# Designing a minibinder for a thiol:disulfide interchange protein

The target is a thiol:disulfide interchange protein from a Gammaproteobacteria bacterium.

Target sequence: MQKSSKSLVKSIIFMSIFLLASKNIYSNDVSDSKVNFLQKRMTEIFPTIKYDKIKKTPIENIYEIHYGGEIVYITEDGGYIFESGNLQKIEKEGKGYVFTNLTEGSAEQGRKNLLDKIPDSKLFVYGDSKKNYINVVTDIDCPYCRKFHKDIPVYLENNIKVRYLVFAIKTSAKKKVVSAWCSSDRNSAFSLLKSEEKIKSMNCENPINDHQEIISSIGVGSTPSIFLPDGSLILGYMSPEEIIEKIKN

Starting binder sequence: DDPRDRVYDVFEALYEALRERFGGDADRYFAAIAAGLLRFVRERNLLAFRFFQRRLRRAGMTLDEFLDLIRRFAPELYEYFRRLFDEFRRQQ

This is the structural model for those sequences.
């Protein structure tokens, strides 16, 4: 009985060392090792950071970090970061030049991915179109958000679903939004709030804190904020006619 | 004890202060500052702190002015936020 205990411990230690050596032999892809290195580096520099991913850019030795709808650039050695700014691609087209904002393109895709993961059952939703929809960060206390809400019938007449993420960080606003969520007719109750009317106070399990988490993660700082199906962002109020034209084109 | 709850307590005071200062434009600045503060308090890292400060600067507000609003409108929270901001301010 006693002899097998010491032999087993030595065998476990030997197996562990062998496995580590085998792992080192397999990890030689430079591209994979750069991303892995930067992932480790980012956690070392910012221990509690919640970033989405790190990707190559068209610029050799420059990587982009997707940080909740924001884009940060880092050198492959992890020694330098660009905390703001835009990476523009310049291409000749005919006699002139076309500029493509790669930073906004990456941010659009990141926002699209975050928003597309949210099921309709977790949002205030007007309409039922499966093809044409917009996501809107809205606030019951925002005058331009109330103006946008008056446009809902125009969106519905054009078969465009409106999906609301509700900014509700203030205690008084959160209580009202939770009450609307918990109402038997959520859309009617929420529309009353948009008209500055009182609704019955109610409480239940609800996703309103999840809305705040998502809004924080996508990095927008104003309401209304309108997200087209491709993840492109319109800051502030825009008429339904203009938005419909942008969706169809 | 929960940093999330303390952040929410500040937001009513922040909104009232922004309404006093900016009138009808306050909603835009409030959403930006509140979202940035929430991210910073939850992540507690220098990058999130710098993004929060940028949102304050876009509203024409310094970190000390923000702390003064807390002192005026939510004084019981002043020491919490002052210590939190001092921790990260020293790293810049």
């Amino acid at each position: 009985m006693q002899k097998s205990s010491k032999s087993l411990v030595k065998s476990i230690i030997f197996m562990s060392i062998f496995l580590l050596a085998s792992k080192n032999i397999y990890s030689n892809d430079v591209s994979d090792s750069k991303v892995n290195f930067l992932q480790k580096r980012m956690t070392e520099i910012f221990p509690t950071i919640k970033y989405d991913k790190i990707k190559k850019t068209p610029i050799e030795n420059i990587y982009e970090i997707h940080y909740g709808g924001e884009i940060v650039y880092i050198t492959e050695d992890g020694g330098y970061i660009f905390e703001s700014g835009n990476l523009q691609k310049i291409e000749k087209e005919g006699k002139g030049y076309v500029f493509t904002n790669l930073t906004e393109g990456s941010a659009e895709q990141g926002r699209k991915n975050l928003l597309d993961k949210i099921p309709d059952s977790k949002l205030f939703v007007y309409g039922d179109s499966k093809k044409n929809y917009i996501n809107v960060v809205t606030d019951i206390d925002c005058p331009y958000c109330r103006k946008f809400h008056k446009d809902i019938p125009v969106y519905l007449e054009n078969n465009i679903k409106v999906r609301y993420l509700v900014f509700a960080i203030k205690t008084s606003a959160k209580k009202k939004v939770v009450s609307a969520w918990c109402s038997s007719d959520r859309n009617s109750a929420f529309s009353l709030l948009k008209s500055e009317e009182k609704i019955k106070s109610m409480n239940c399990e609800n996703p309103i804190n999840d809305h705040q988490e998502i809004i924080s993660s996508i990095g927008v700082g104003s309401t209304p904020s309108i997200f087209l199906p491709d993840g492109s962002l319109i800051l502030g109020y825009m008429s339904p006619e203009e938005i419909i034209e942008k969706i169809k084109n | 004890d929960d940093p999330r709850d303390r952040v929410y307590d500040v937001f009513e005071a922040l909104y009232e202060a922004l309404r006093e200062r900016f009138g009808g434009d306050a909603d835009r600045y409030f959403a930006a500052i509140a979202a940035g503060l929430l991210r910073f308090v939850r992540e507690r890292n220098l990058l999130a702190f710098r993004f929060f400060q940028r949102r304050l600067r876009r509203a024409g507000m310094t970190l000390d002015e923000f702390l003064d609003l807390i002192r005026r409108f939510a004084p019981e929270l002043y020491e919490y936020f002052r210590r939190l901001f001092d921790e990260f301010r020293r790293q810049q």

Every structure and effect described here is computed, not measured.

## Helix 1 and the start of helix 3

Step 1 is E12T. Binder Glu12, in helix 1, lies against target Lys170 and hydrogen-bonds to the backbone of Thr171 and Ser172. The predicted effect is to leave binding comparable to that of the parent sequence, which is kept. Thr12 makes no lasting contact, and the binder shifts. Its Arg4 loses a salt bridge to target Glu213 and nears the like-charged Lys174, while its Asp2 and Asp5 reach Thr171 and Lys170. These gains may offset the losses.

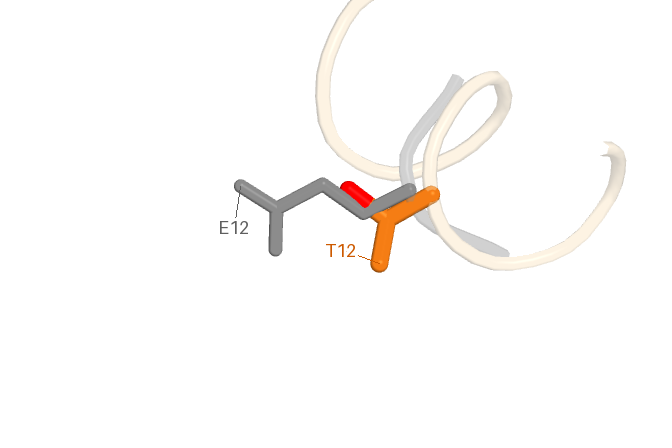
E12T, with the old binder overlaid on the new pose, the old side chain gray and the new one orange; target residues, blue in close-ups, are too distant to appear. In every panel, a dashed line is a polar contact in that particular model; the text goes by what most predictions agree on, which may be fewer bonds.

Step 2 is L47I. Binder Leu47, in helix 3, rests against target Phe46, Tyr67 and Glu83. Compared with the parent sequence, the variant shows a large predicted loss of affinity, and it has no reliable placement on the target. Isoleucine is just as hydrophobic but branches nearer the backbone, so shape probably matters here.

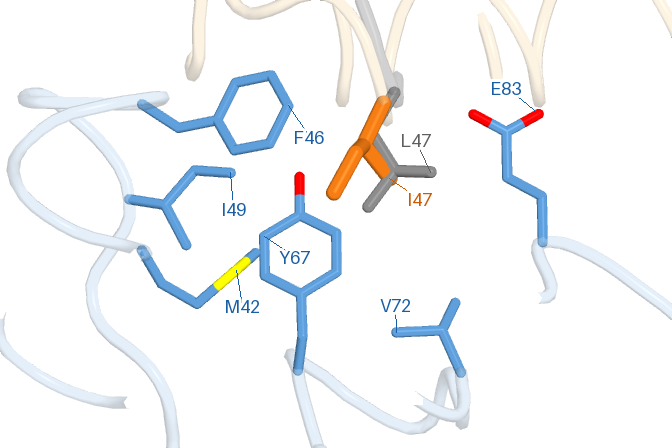
L47I among target Phe46, Ile49, Tyr67, Val72 and Glu83.

Step 3, E12V, again removes the glutamate beside target Lys170, Thr171 and Ser172. In predicted binding, it is on par with the parent sequence and is not adopted. Val12 loses touch with the target, and the binder shifts with the same trade of contacts as in step 1. Threonine's hydroxyl apparently adds nothing over a methyl group.

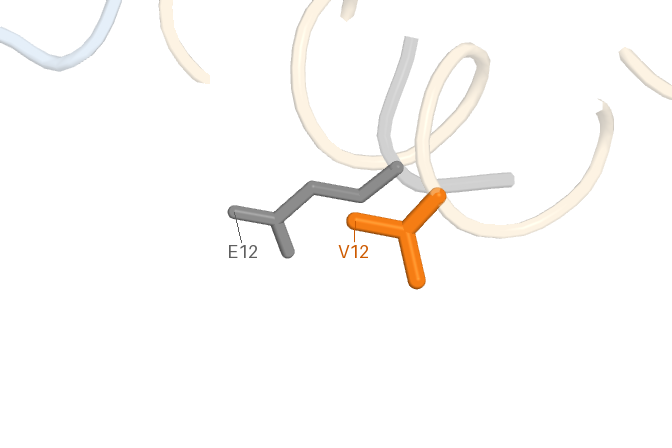
L-valine replacing glutamate in E12V, with the old binder overlaid on the new pose and no target residue in range.

Step 4, L47A, trims the leucine that meets target Phe46, Tyr67 and Glu83. The predicted outcome is a large loss, with no dependable bound arrangement. A lone methyl group likely leaves the aromatic patch poorly covered.

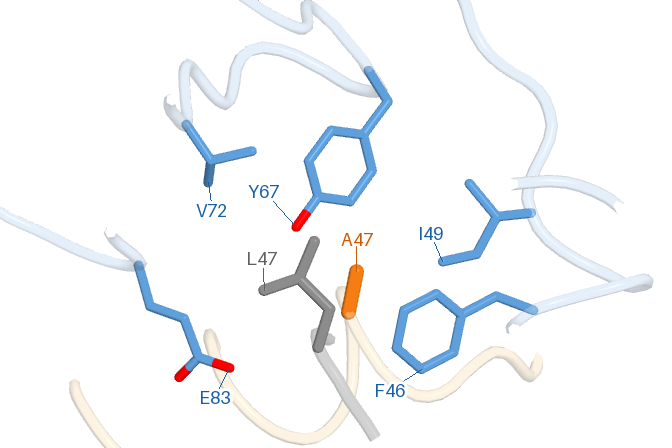
L47A beside target Phe46, Ile49, Tyr67, Val72 and Glu83.

Step 5 is R19M, at a helix 1 arginine with no persistent target contact. With methionine in place, predicted binding is stronger, and this variant becomes the parent sequence. Met19 does not engage the target either. Elsewhere, binder Glu12 exchanges its bond to the Thr171 backbone for one to the Ser172 side chain, and binder Leu38 and Arg39 reach Gln212 and Ser217. The Arg4 salt bridge and the packing of binder Asn45 on Phe46 are lost. The benefit seems indirect, perhaps arising from how the binder's helices settle.

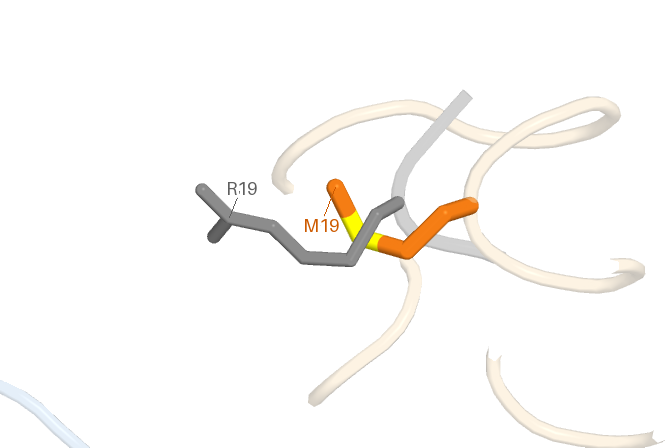
R19M, with no target residue near enough to draw.

## The middle of helix 2 and the flanking helices

Step 6 is A35E. Binder Ala35, in helix 2, sits against target Ser216. The predicted effect is binding far below that of the parent sequence, and no trustworthy pose emerges. A longer, charged side chain probably cannot be accommodated where the helix runs so close to the target.

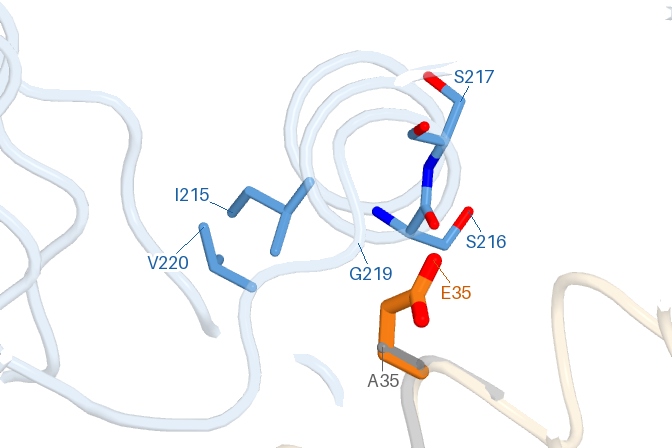
A35E overlaid on the earlier pose, near target Ile215, Ser216, Ser217 and Val220.

Step 7 is E12S. Binder Glu12 now touches target Lys170 and bonds to both the backbone and side chain of Ser172. Compared with the parent sequence, the variant shows a predicted loss of affinity. Ser12 holds no contact and the pose moves: binder Phe11 and Tyr15 leave Lys170, while Tyr8 moves there from Gln212. Serine seems too short to replace glutamate. The similarly short threonine and valine are tolerated in the earlier parent, but there Glu12 lacks the side-chain bond to Ser172 and the shift brings other compensating contacts.

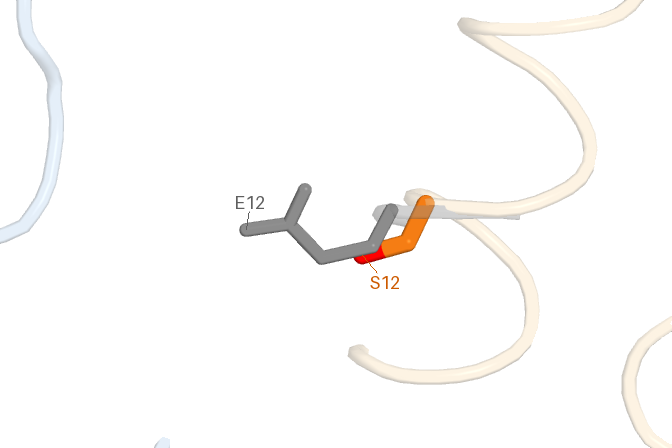
E12S, with the old binder overlaid on the new pose and no target residue in range.

Step 8, L47Y, puts a ring where leucine meets target Phe46, Tyr67 and Glu83. In predicted binding, it is far inferior to the parent sequence, with no well-defined complex. Tyrosine may be too bulky and rigid for this space.

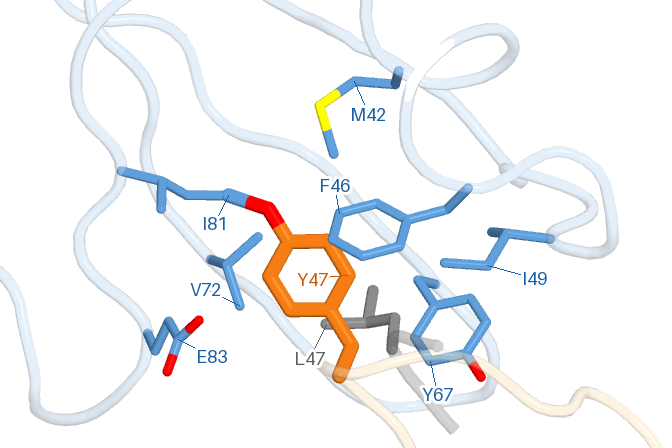
L47Y among target Met42, Phe46, Ile49, Tyr67, Ile81 and Glu83.

## The two ends of helix 2 and the start of helix 3

Step 9 is R28Q. Binder Arg28, early in helix 2, only grazes target Gly221. The predicted outcome is a large improvement, and the new parent sequence carries R19M/R28Q. Gln28 itself merely brushes Gly221 and Ser222. However, neighboring Asp27 now packs against target Cys142 and forms a backbone-to-backbone hydrogen bond with Thr223, and binder Tyr15 bonds to the Asp141 backbone. Binder Tyr8, Phe11 and Ala35 give up contacts with Gln212, Lys170 and Ser216, respectively. A shorter, neutral residue plausibly lets this end of the helix settle against the target's loops.

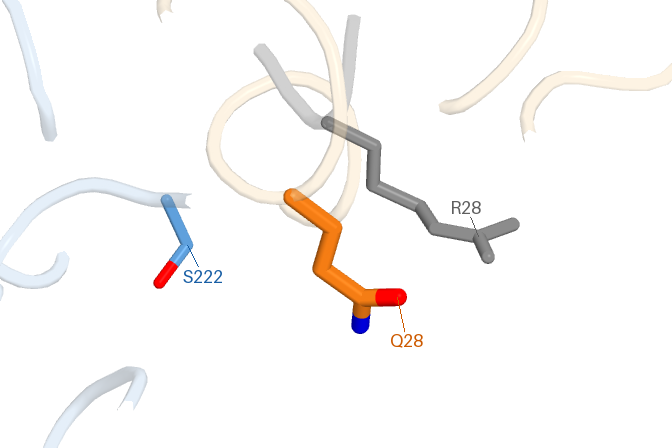
R28Q next to target Ser222.

Step 10, L47V, shortens the side chain facing target Phe46, Tyr67 and Glu83. With valine in place, predicted binding is much weaker than for the parent sequence, and the binder's position is uncertain. Since smaller, larger and differently branched residues all fare badly, the site appears to need leucine's particular shape.

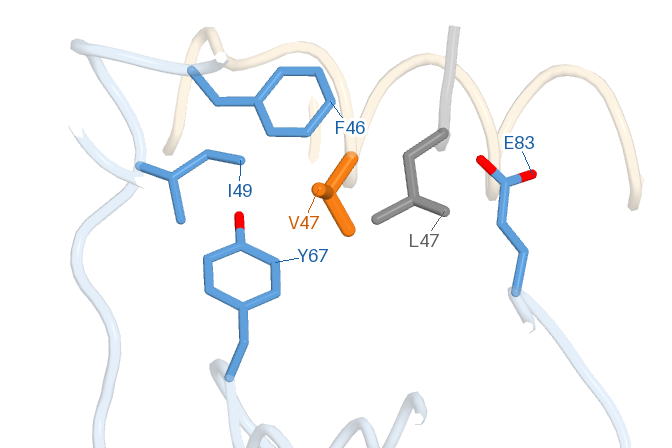
L47V beside target Phe46, Ile49, Tyr67 and Glu83.

Step 11 is E43L. Binder Glu43, at the end of helix 2, lies along target Thr48, Ile49, Lys50 and Tyr67. Its side chain hydrogen-bonds to Tyr67 and the Lys50 backbone, and its own backbone bonds to Thr48. The predicted effect is a steep drop from the parent sequence, leaving no credible pose. Leucine cannot make the side-chain bonds, which probably anchor this end of the helix.

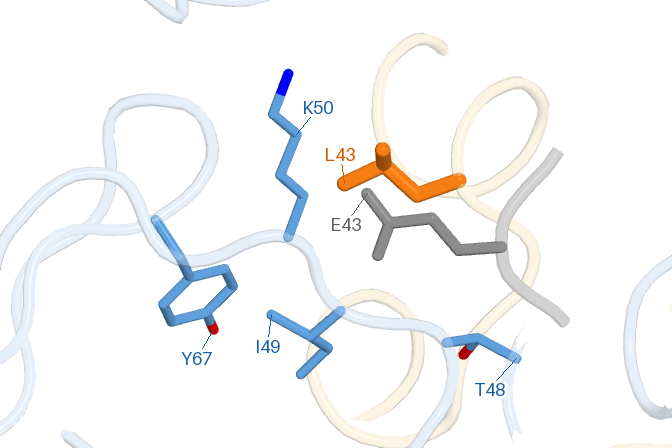
L-leucine replacing glutamate in E43L, beside target Thr48, Ile49, Lys50 and Tyr67.

Step 12 is G24E. Binder Gly24, at the start of helix 2, makes only glancing contact with target Tyr144. Compared with the parent sequence, the variant shows a predicted gain in affinity, so R19M/G24E/R28Q is carried forward. Glu24 rests on target Pro143. Binder Asp27 now also meets Tyr144, Ala35 meets Phe167, and Ala32 forms a backbone-to-backbone bond with Gly221. The side chain adds contact surface and may also steady the helix, since glutamate suits a helix's first turn.

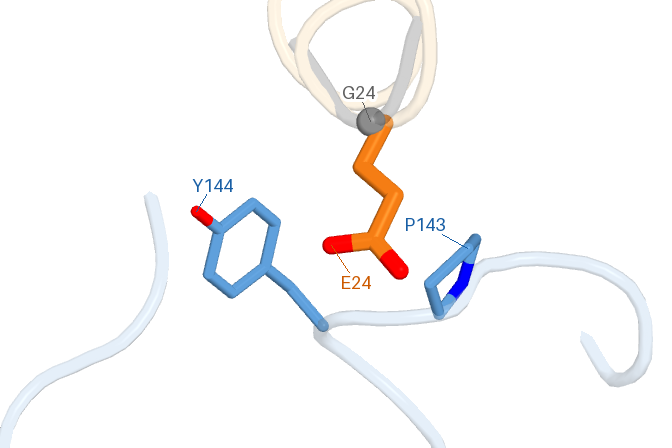
G24E beside target Pro143 and Tyr144.

## Helix 5 and the loop after helix 2

Step 13 is L77D, at a helix 5 leucine with no sustained target contact. In predicted binding, the variant is inferior to the parent sequence. Asp77 also stays clear of the target, yet the contacts gained by binder Asp27, Ala32 and Ala35 in step 12 disappear. A charge in place of leucine may disturb the binder's own packing, though the interface contacts alone cannot establish that.

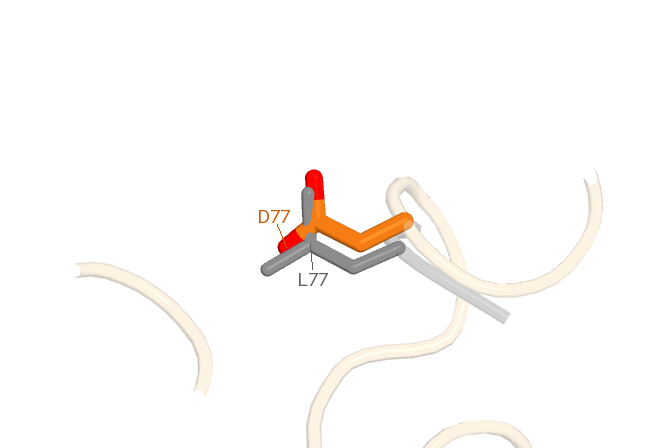
L77D, with no target residue close enough to show.

Step 14 is N45H. Binder Asn45, in the loop between helices 2 and 3, touches target Phe46 and hydrogen-bonds to the Pro47 backbone. The predicted outcome is a large loss. His45 touches Phe46, Ile49 and Tyr67 but lacks that bond. Binder Ala32 and Arg39 also lose their bonds to the Gly221 and Ser216 backbones, and Ala35 leaves Phe167. The ring likely nudges helix 2 out of position, at a cost its extra packing does not repay.

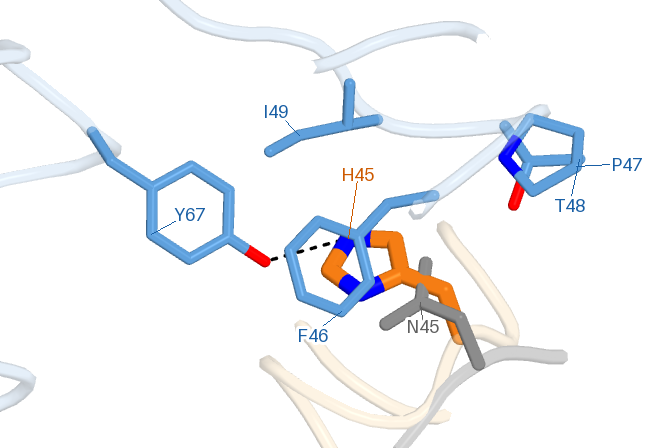
N45H among target Phe46, Pro47, Thr48, Ile49 and Tyr67.

## What this target wants

The best design carries R19M/G24E/R28Q. It is predicted to bind far better than the starting sequence, with a confidently modelled interface.

Final binder sequence: DDPRDRVYDVFEALYEALMERFGEDADQYFAAIAAGLLRFVRERNLLAFRFFQRRLRRAGMTLDEFLDLIRRFAPELYEYFRRLFDEFRRQQ

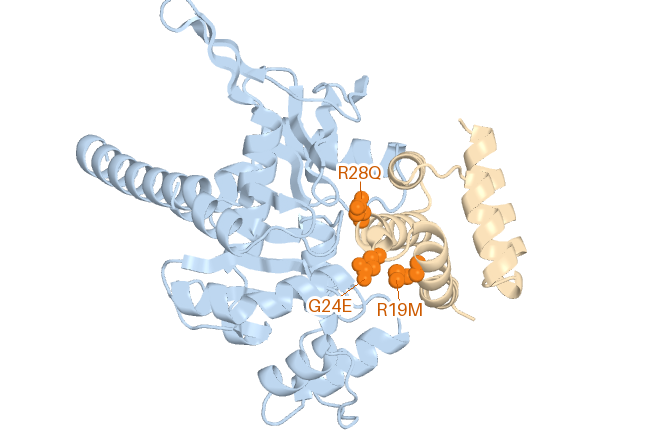
The final complex, with the target pale blue, the binder pale orange and the side chains changed by R19M/G24E/R28Q as orange spheres.

Around target Phe46 and Tyr67, the predictions favor leucine at binder position 47, with hydrogen-bonding Glu43 and Asn45 beside it. In the model, binder Phe51 adds packing nearby, while Arg50 pairs with target Glu83, and Arg54 and Arg55 with Glu70. These four positions are untested.

Along helix 2, the predictions favor a small residue at 35, neutral glutamine at 28 and glutamate at 24, a combination that appears to seat the helix against target Pro143, Tyr144, Phe167 and Gly221. In helix 1, they favor methionine over arginine at 19 and keeping Glu12 within reach of target Ser172. Binder Phe11, Phe30, Ala34 and Leu38, also untested, provide nonpolar cover for target Ile169.

The predictions argue against reshaping Leu47, giving up the hydrogen bonds at 43 or 45, crowding position 35 with glutamate, or placing aspartate at 77, even though that position makes no steady contact with the target.